Reshaping a nanobody against a bacterial glycogen-binding domain

The target is a bacterial protein containing an AMP-activated protein kinase glycogen-binding domain, and the binder is a 115-residue nanobody. All structures and binding effects here, however plausible, are computed rather than measured.

Target sequence: MATHNAGKKKVVFSCKANPGDEVFIAGSFNDWEPAAIPLVDEKGDGNFQKTLFLPKGRHEYKFVINGVWSLDTSCPEWTSNGMGSLNSVIDVQ

Starting nanobody: QVQLQESGGGLVQAGGSLRLSCAASGSITGNAMWTWYRQAPGKQREWVATMGPNGKLKYASSVEGRFTLSRDNAKNTVYLQMNSLKPEDTAVYYCNLALGYREYWGQGTQVTVSS

Predicted structure:
Amino acid sequence: MATHNAGKKKVVFSCKANPGDEVFIAGSFNDWEPAAIPLVDEKGDGNFQKTLFLPKGRHEYKFVINGVWSLDTSCPEWTSNGMGSLNSVIDVQ
Amino acid sequence: QVQLQESGGGLVQAGGSLRLSCAASGSITGNAMWTWYRQAPGKQREWVATMGPNGKLKYASSVEGRFTLSRDNAKNTVYLQMNSLKPEDTAVYYCNLALGYREYWGQGTQVTVSS
């Protein structure tokens, strides 16, 4: 069975928020669409997660929580987005 | 909730220095990212400098070598030392704290650099 993720690496994104919050991830990998990739709080304890399969290399992202863009403050790398805020940066190995 | 208070702005001649402070009230726990932005009239808000959660510092190229970001952990305060000021540094300077899933903004402090 061929994998649809050939050449990509598994990356788990985690975001702590409140139970019942609407949490998404947006980034270079989805053209920054703010409501396309939801994170799921499977236990109902506010720990939202999403697994993505990303190509090796540099990706920029933010979380969108109840419509508000937020940095991943657990991510140690960031860059200016040239629009008056920052993006979190992950370098997939 | 966290509230941020900037101070230290003012009028200064070109070539001079100012030190901005951003003091946080309330409890700061977990990963924190401290950022200074600035906005001149009629312009888009511009990133100036950030201290990341591990203490890593990055500066906009327009200020690197002239501005220094530092932190006093005991006071929950970050400082922006601005040396060799230029008229183009004139702006309202805003402190931003990203903490957990939230960002907090100060009200801003005016810096005016006259030639």

Numbering runs sequentially along each chain, not by an antibody scheme. The nanobody's CDR1 sits over target L71, T73 and W78, while CDR2 meets E77, W78 and L86. Framework residues Y37, R45 and W47 cover target S80 and G84 to L86, and CDR3 reaches T73, S70 and the area around K16. Each design is compared with the parent sequence, the best so far. All mutations are in the nanobody.

How does G30T, at a CDR1 glycine with no steady target contact, change predicted affinity? It lowers it. The threonine finds no partner either, and neighbouring N31 loses its packing on target T73, so the loop may need glycine's flexibility.

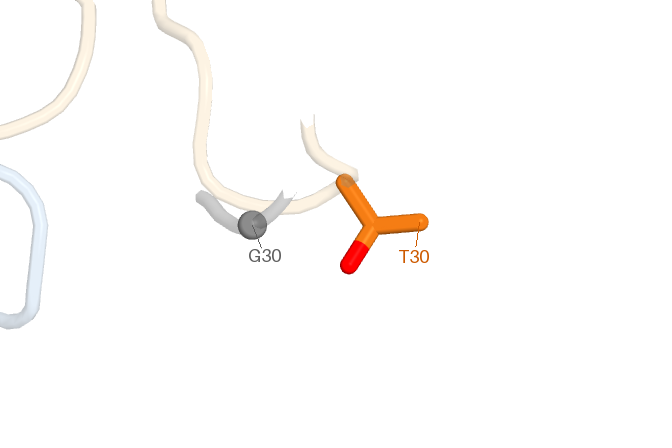
G30T is shown with no target residue close enough to draw; close-ups use gray for old side chains, orange for new and blue for the target. These views use one predicted model apiece and draw its polar contacts as dashes; the text counts only contacts that most of the models share.

In CDR2, K56 forms a salt bridge with target E77 and lies against W78. Will the target be bound less tightly after K56F? Yes, far less tightly, the prediction says. No reliable pose emerges. Phenylalanine cannot pair with a glutamate, which probably contributes.

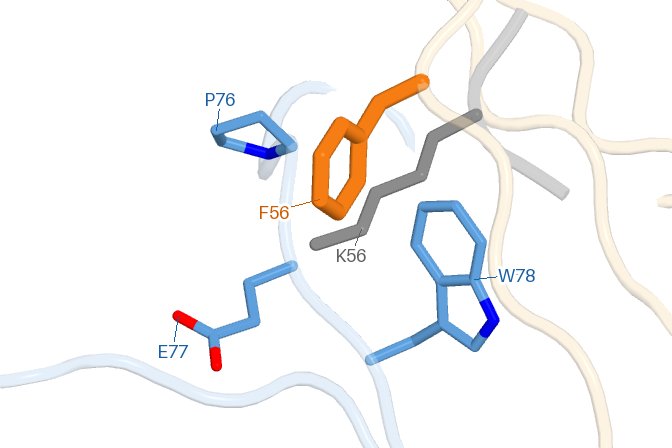
K56F is shown with target P76, E77 and W78.

What verdict would you give T50V, where the CDR2 threonine rests on target W78 and L86? Very unfavourable; predicted binding drops sharply, and the complex cannot be modelled with confidence. Valine has nearly the same shape, so the hydroxyl may matter, though the contacts do not show why.

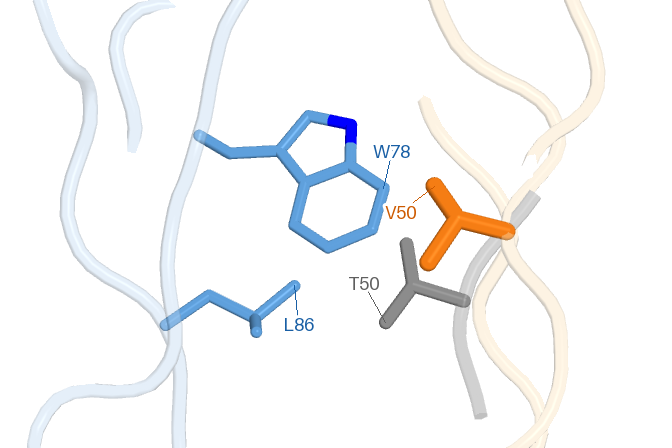
T50V is shown with target W78 and L86.

In CDR3, L99 grazes target T73, R102 grazes N18, and E103 lightly meets K62 and W69 to L71. Should I expect L99K, R102K and E103D together to boost binding? No, expect a steep decline. The pose becomes uncertain. Two mutations conserve charge and one adds it, but none can be blamed individually.

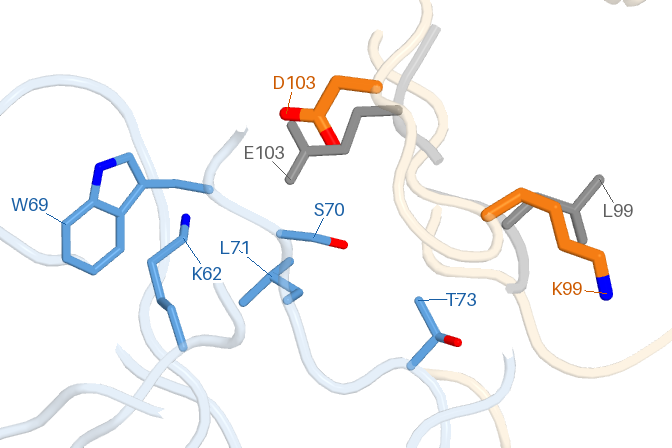
E103D and L99K are shown with target K62, W69, S70, L71 and T73.

Would N31G, which removes a CDR1 side chain lying against target T73, hurt the nanobody's grip? Yes, it is predicted to weaken it. Glycine only brushes T73, and the lost packing is a likely cause.

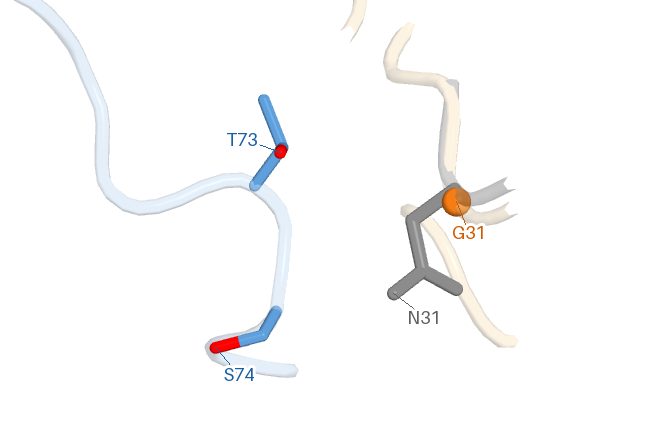
N31G is shown with target T73 and S74.

In CDR2, G52 skims target W78, N54 skims P76, and K56 pairs with E77 beside W78. Is binding gained or reduced with G52T, N54I and K56Q? Greatly reduced, by prediction, with no dependable pose. Crowding at position 52 and the lost charge at 56 are both plausible reasons.

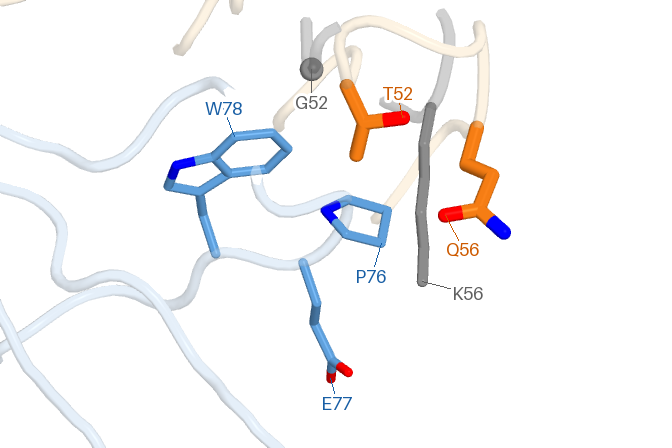
K56Q and G52T are shown with target P76, E77 and W78.

How does L99P change affinity, given that this CDR3 leucine makes only slight contact with target T73? It probably lowers it greatly. The nanobody no longer settles into a clear position. Proline restricts the backbone and lacks an amide hydrogen, so it may distort the loop.

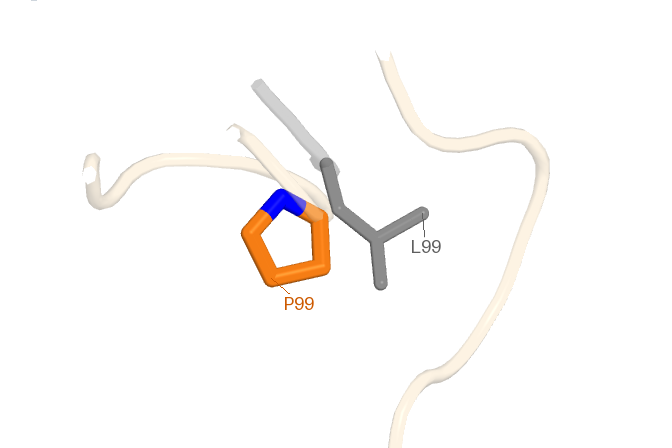
L99P is shown with no target residue near enough to draw.

L57 in CDR2 has no lasting contact with the target. Will the target be bound less tightly after L57I? No, more tightly in the model, and this design becomes the parent sequence. Isoleucine makes no steady contact either, so contacts do not explain the gain. Its branched side chain might steady the backbone between K56 and K58.

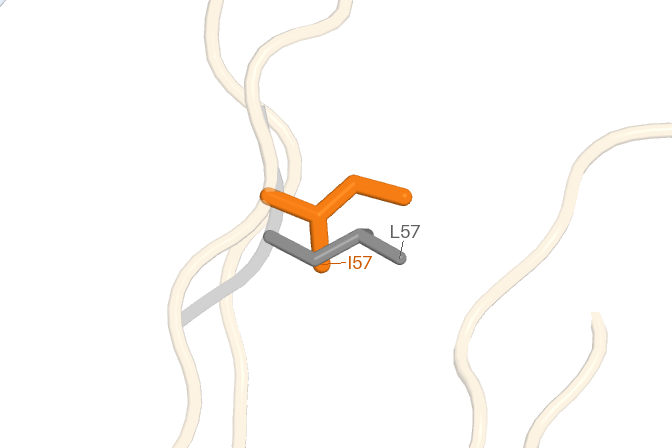
L57I is shown with no target residue near enough to draw.

What verdict would you give G52Y, at the CDR2 glycine that just reaches target W78? Strongly unfavourable; computed binding falls a long way, and no trustworthy pose remains. Together with the earlier design containing G52T, this suggests there is little room for a side chain here.

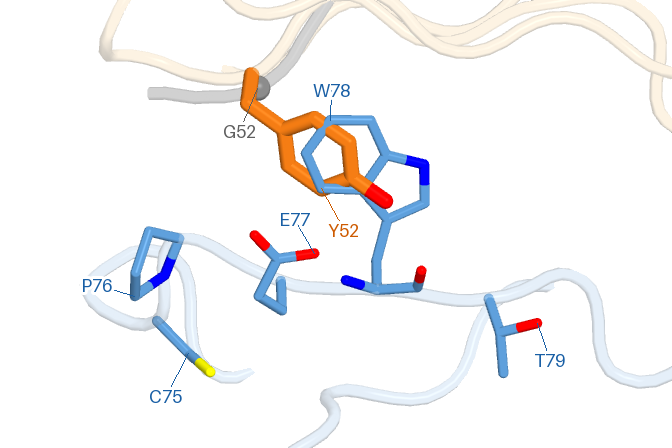
G52Y, laid onto the parent's pose, is shown with target C75, P76, E77, W78 and T79.

Nanobody N31 rests on target T73, M51 brushes W78, and the backbone of G100 hydrogen-bonds to T73. Should I expect N31S, M51L and G100T to boost binding? No, expect a decline. S31 keeps its packing, L51 has no steady contact, and T100 meets target K16 instead of bonding to T73. That lost bond may matter, although the mutations are not separated.

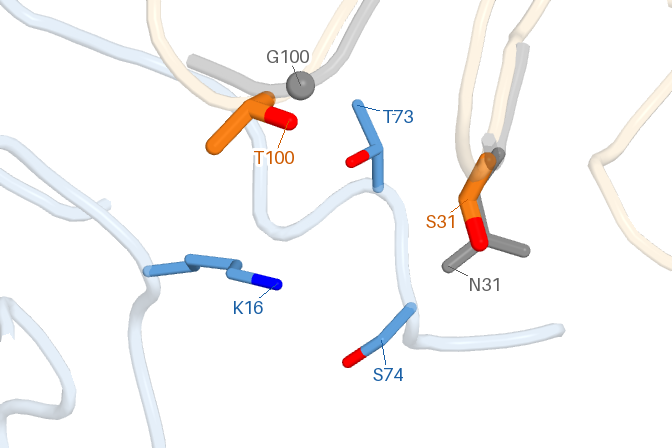
G100T and N31S are shown with target K16, T73 and S74.

M33 in CDR1 sits against target L71, T73 and W78. Would M33F hurt the nanobody's grip? No, it is predicted to improve it, and F33 joins I57 in the parent sequence. Phenylalanine touches the same residues, while nanobody N31 gains a hydrogen bond to the T73 backbone. A rigid aromatic ring probably fills this largely hydrophobic patch better than flexible methionine.

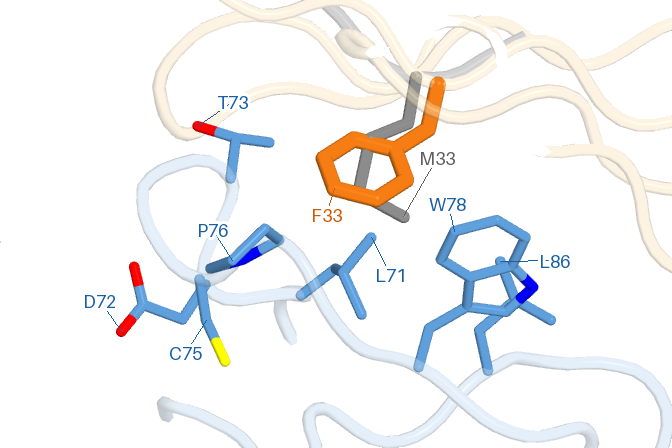
M33F is shown with target L71, D72, T73, C75, P76, W78 and L86.

Nanobody N31 now bonds to the backbone of target T73, P53 has no steady contact, and L99 grazes T73. Is binding gained or reduced with N31K, P53L and L99Q? Reduced, in the model. K31 loses hold of the target, L53 packs against P76, and Q99 still grazes T73. Nanobody Y101 trades target A17, N18 and I65 for C15, K16 and F63. The loss at position 31 could contribute, but too much changes to be sure.

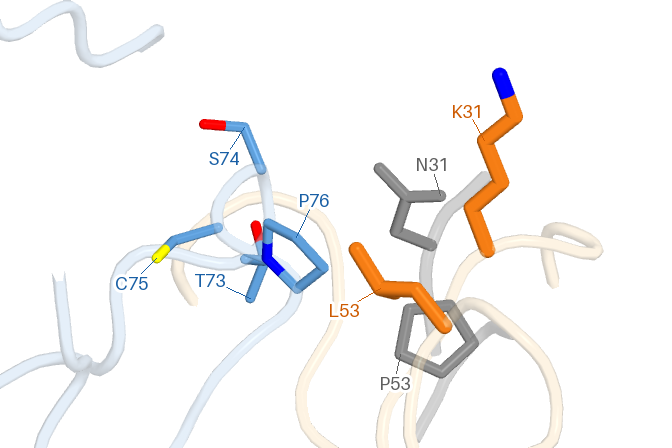
P53L and N31K are shown with target T73, S74, C75 and P76.

Nanobody K56 pairs with target E77 and leans on W78, while L99 lightly touches T73, and E103 skims K62 and L71. How do K56F, L99M and E103Q change affinity? They probably lower it. F56 loses the salt bridge and only brushes W78, and M99 still grazes T73. Q103 hydrogen-bonds to the target's W69 backbone, but nanobody Y101 loses its backbone bond to S70. The missing salt bridge is again a suspect, although in this background the pose survives K56F.

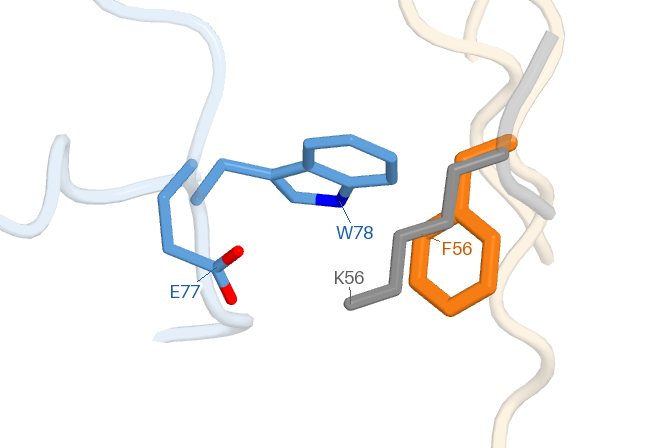
K56F is shown with target E77 and W78.

Nanobody N54 skims target P76, and K58 pairs with E77, packs on W78 and bonds to its backbone. Y101 lies against target A17 and I65 and hydrogen-bonds to N18 and S70. Will the target be bound less tightly after N54L, K58Y and Y101D? Yes, much less tightly is the prediction, and the pose is unresolved. Removing both a charge partner and an aromatic anchor probably costs too much, though their shares are unknown.

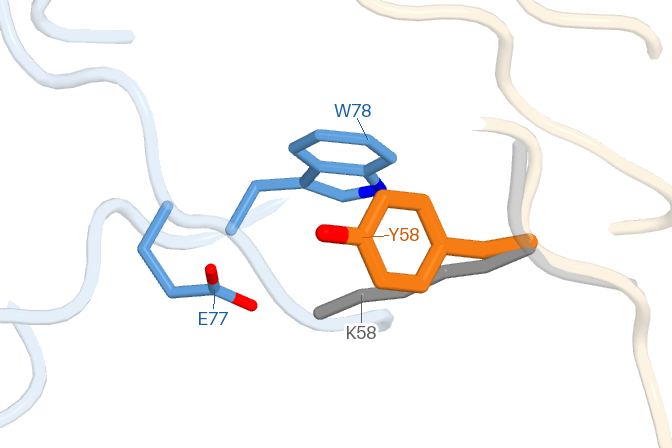
K58Y, laid onto the parent's pose, is shown with target E77 and W78.

What verdict would you give G30T now that the parent sequence carries F33 and I57, with G30 still making no steady contact? Unfavourable; predicted binding goes down. Threonine again gains no partner. The contacts offer no explanation this time, but the repeat fits a loop that prefers glycine.

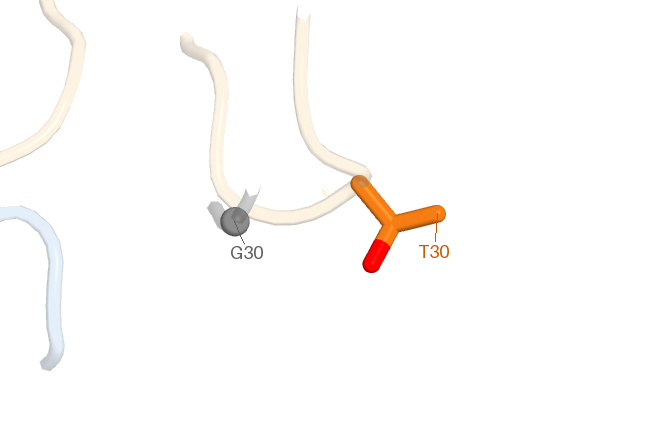
G30T is shown with the old binder laid onto the new pose and no target residue close enough to draw.

Nanobody P53 has no steady contact, N54 brushes target P76, and G100 bonds through its backbone to T73. Should I expect P53L, N54D and G100N to boost binding? Yes, a boost is likely, and all three are kept. L53 packs against P76, D54 has no steady contact, and N100 preserves the T73 bond. Nanobody A98 gains packing on target L71, and Y101 moves from A17 and N18 to C15 and K16, while N31 loses its hydrogen bond. The added hydrophobic packing may help, but P53L also appears in a design that fared worse, and no mutation is isolated.

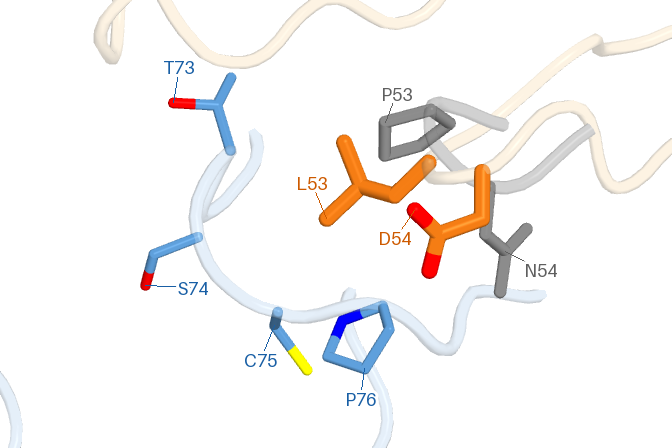
P53L and N54D are shown with target T73, S74, C75 and P76.

This design is the best overall. It carries M33F, P53L, N54D, L57I and G100N, has a confidently modelled interface, and is predicted to bind far better than the start.

Final nanobody: QVQLQESGGGLVQAGGSLRLSCAASGSITGNAFWTWYRQAPGKQREWVATMGLDGKIKYASSVEGRFTLSRDNAKNTVYLQMNSLKPEDTAVYYCNLALNYREYWGQGTQVTVSS

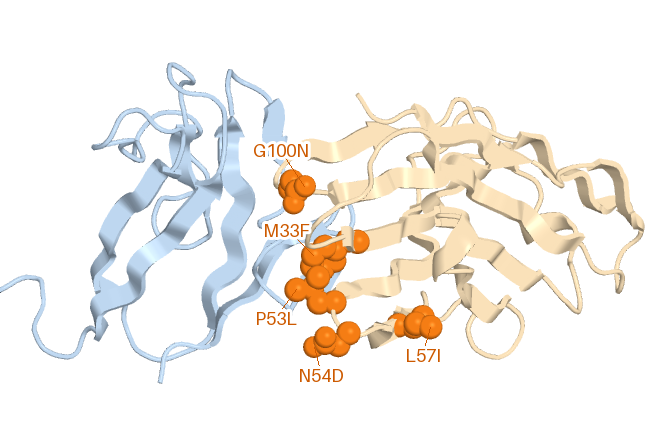
The final complex is shown with the target pale blue, the nanobody pale orange and the changed side chains as orange spheres.

So what does this target want from a binder? The predictions favor an aromatic ring at nanobody position 33 against target L71, T73 and W78, threonine at 50 over W78 and L86, and lysines at 56 and 58 facing E77. Isoleucine is preferred to leucine at 57, apparently indirectly, and leucine at 53 can cover target P76.

In the final model, CDR3 holds target T73 and S70 through backbone hydrogen bonds from N100 and Y101. Y101 also packs on target C15, K16, F63 and D72, and E103 pairs with K62. Framework Y37, R45 and W47 cover target S80 and G84 to L86 but are never varied.

The predictions argue against replacing the nanobody's glycines at 30 and 52, stripping the side chain from 31, putting proline at 99, or giving up the positive charges beside target E77.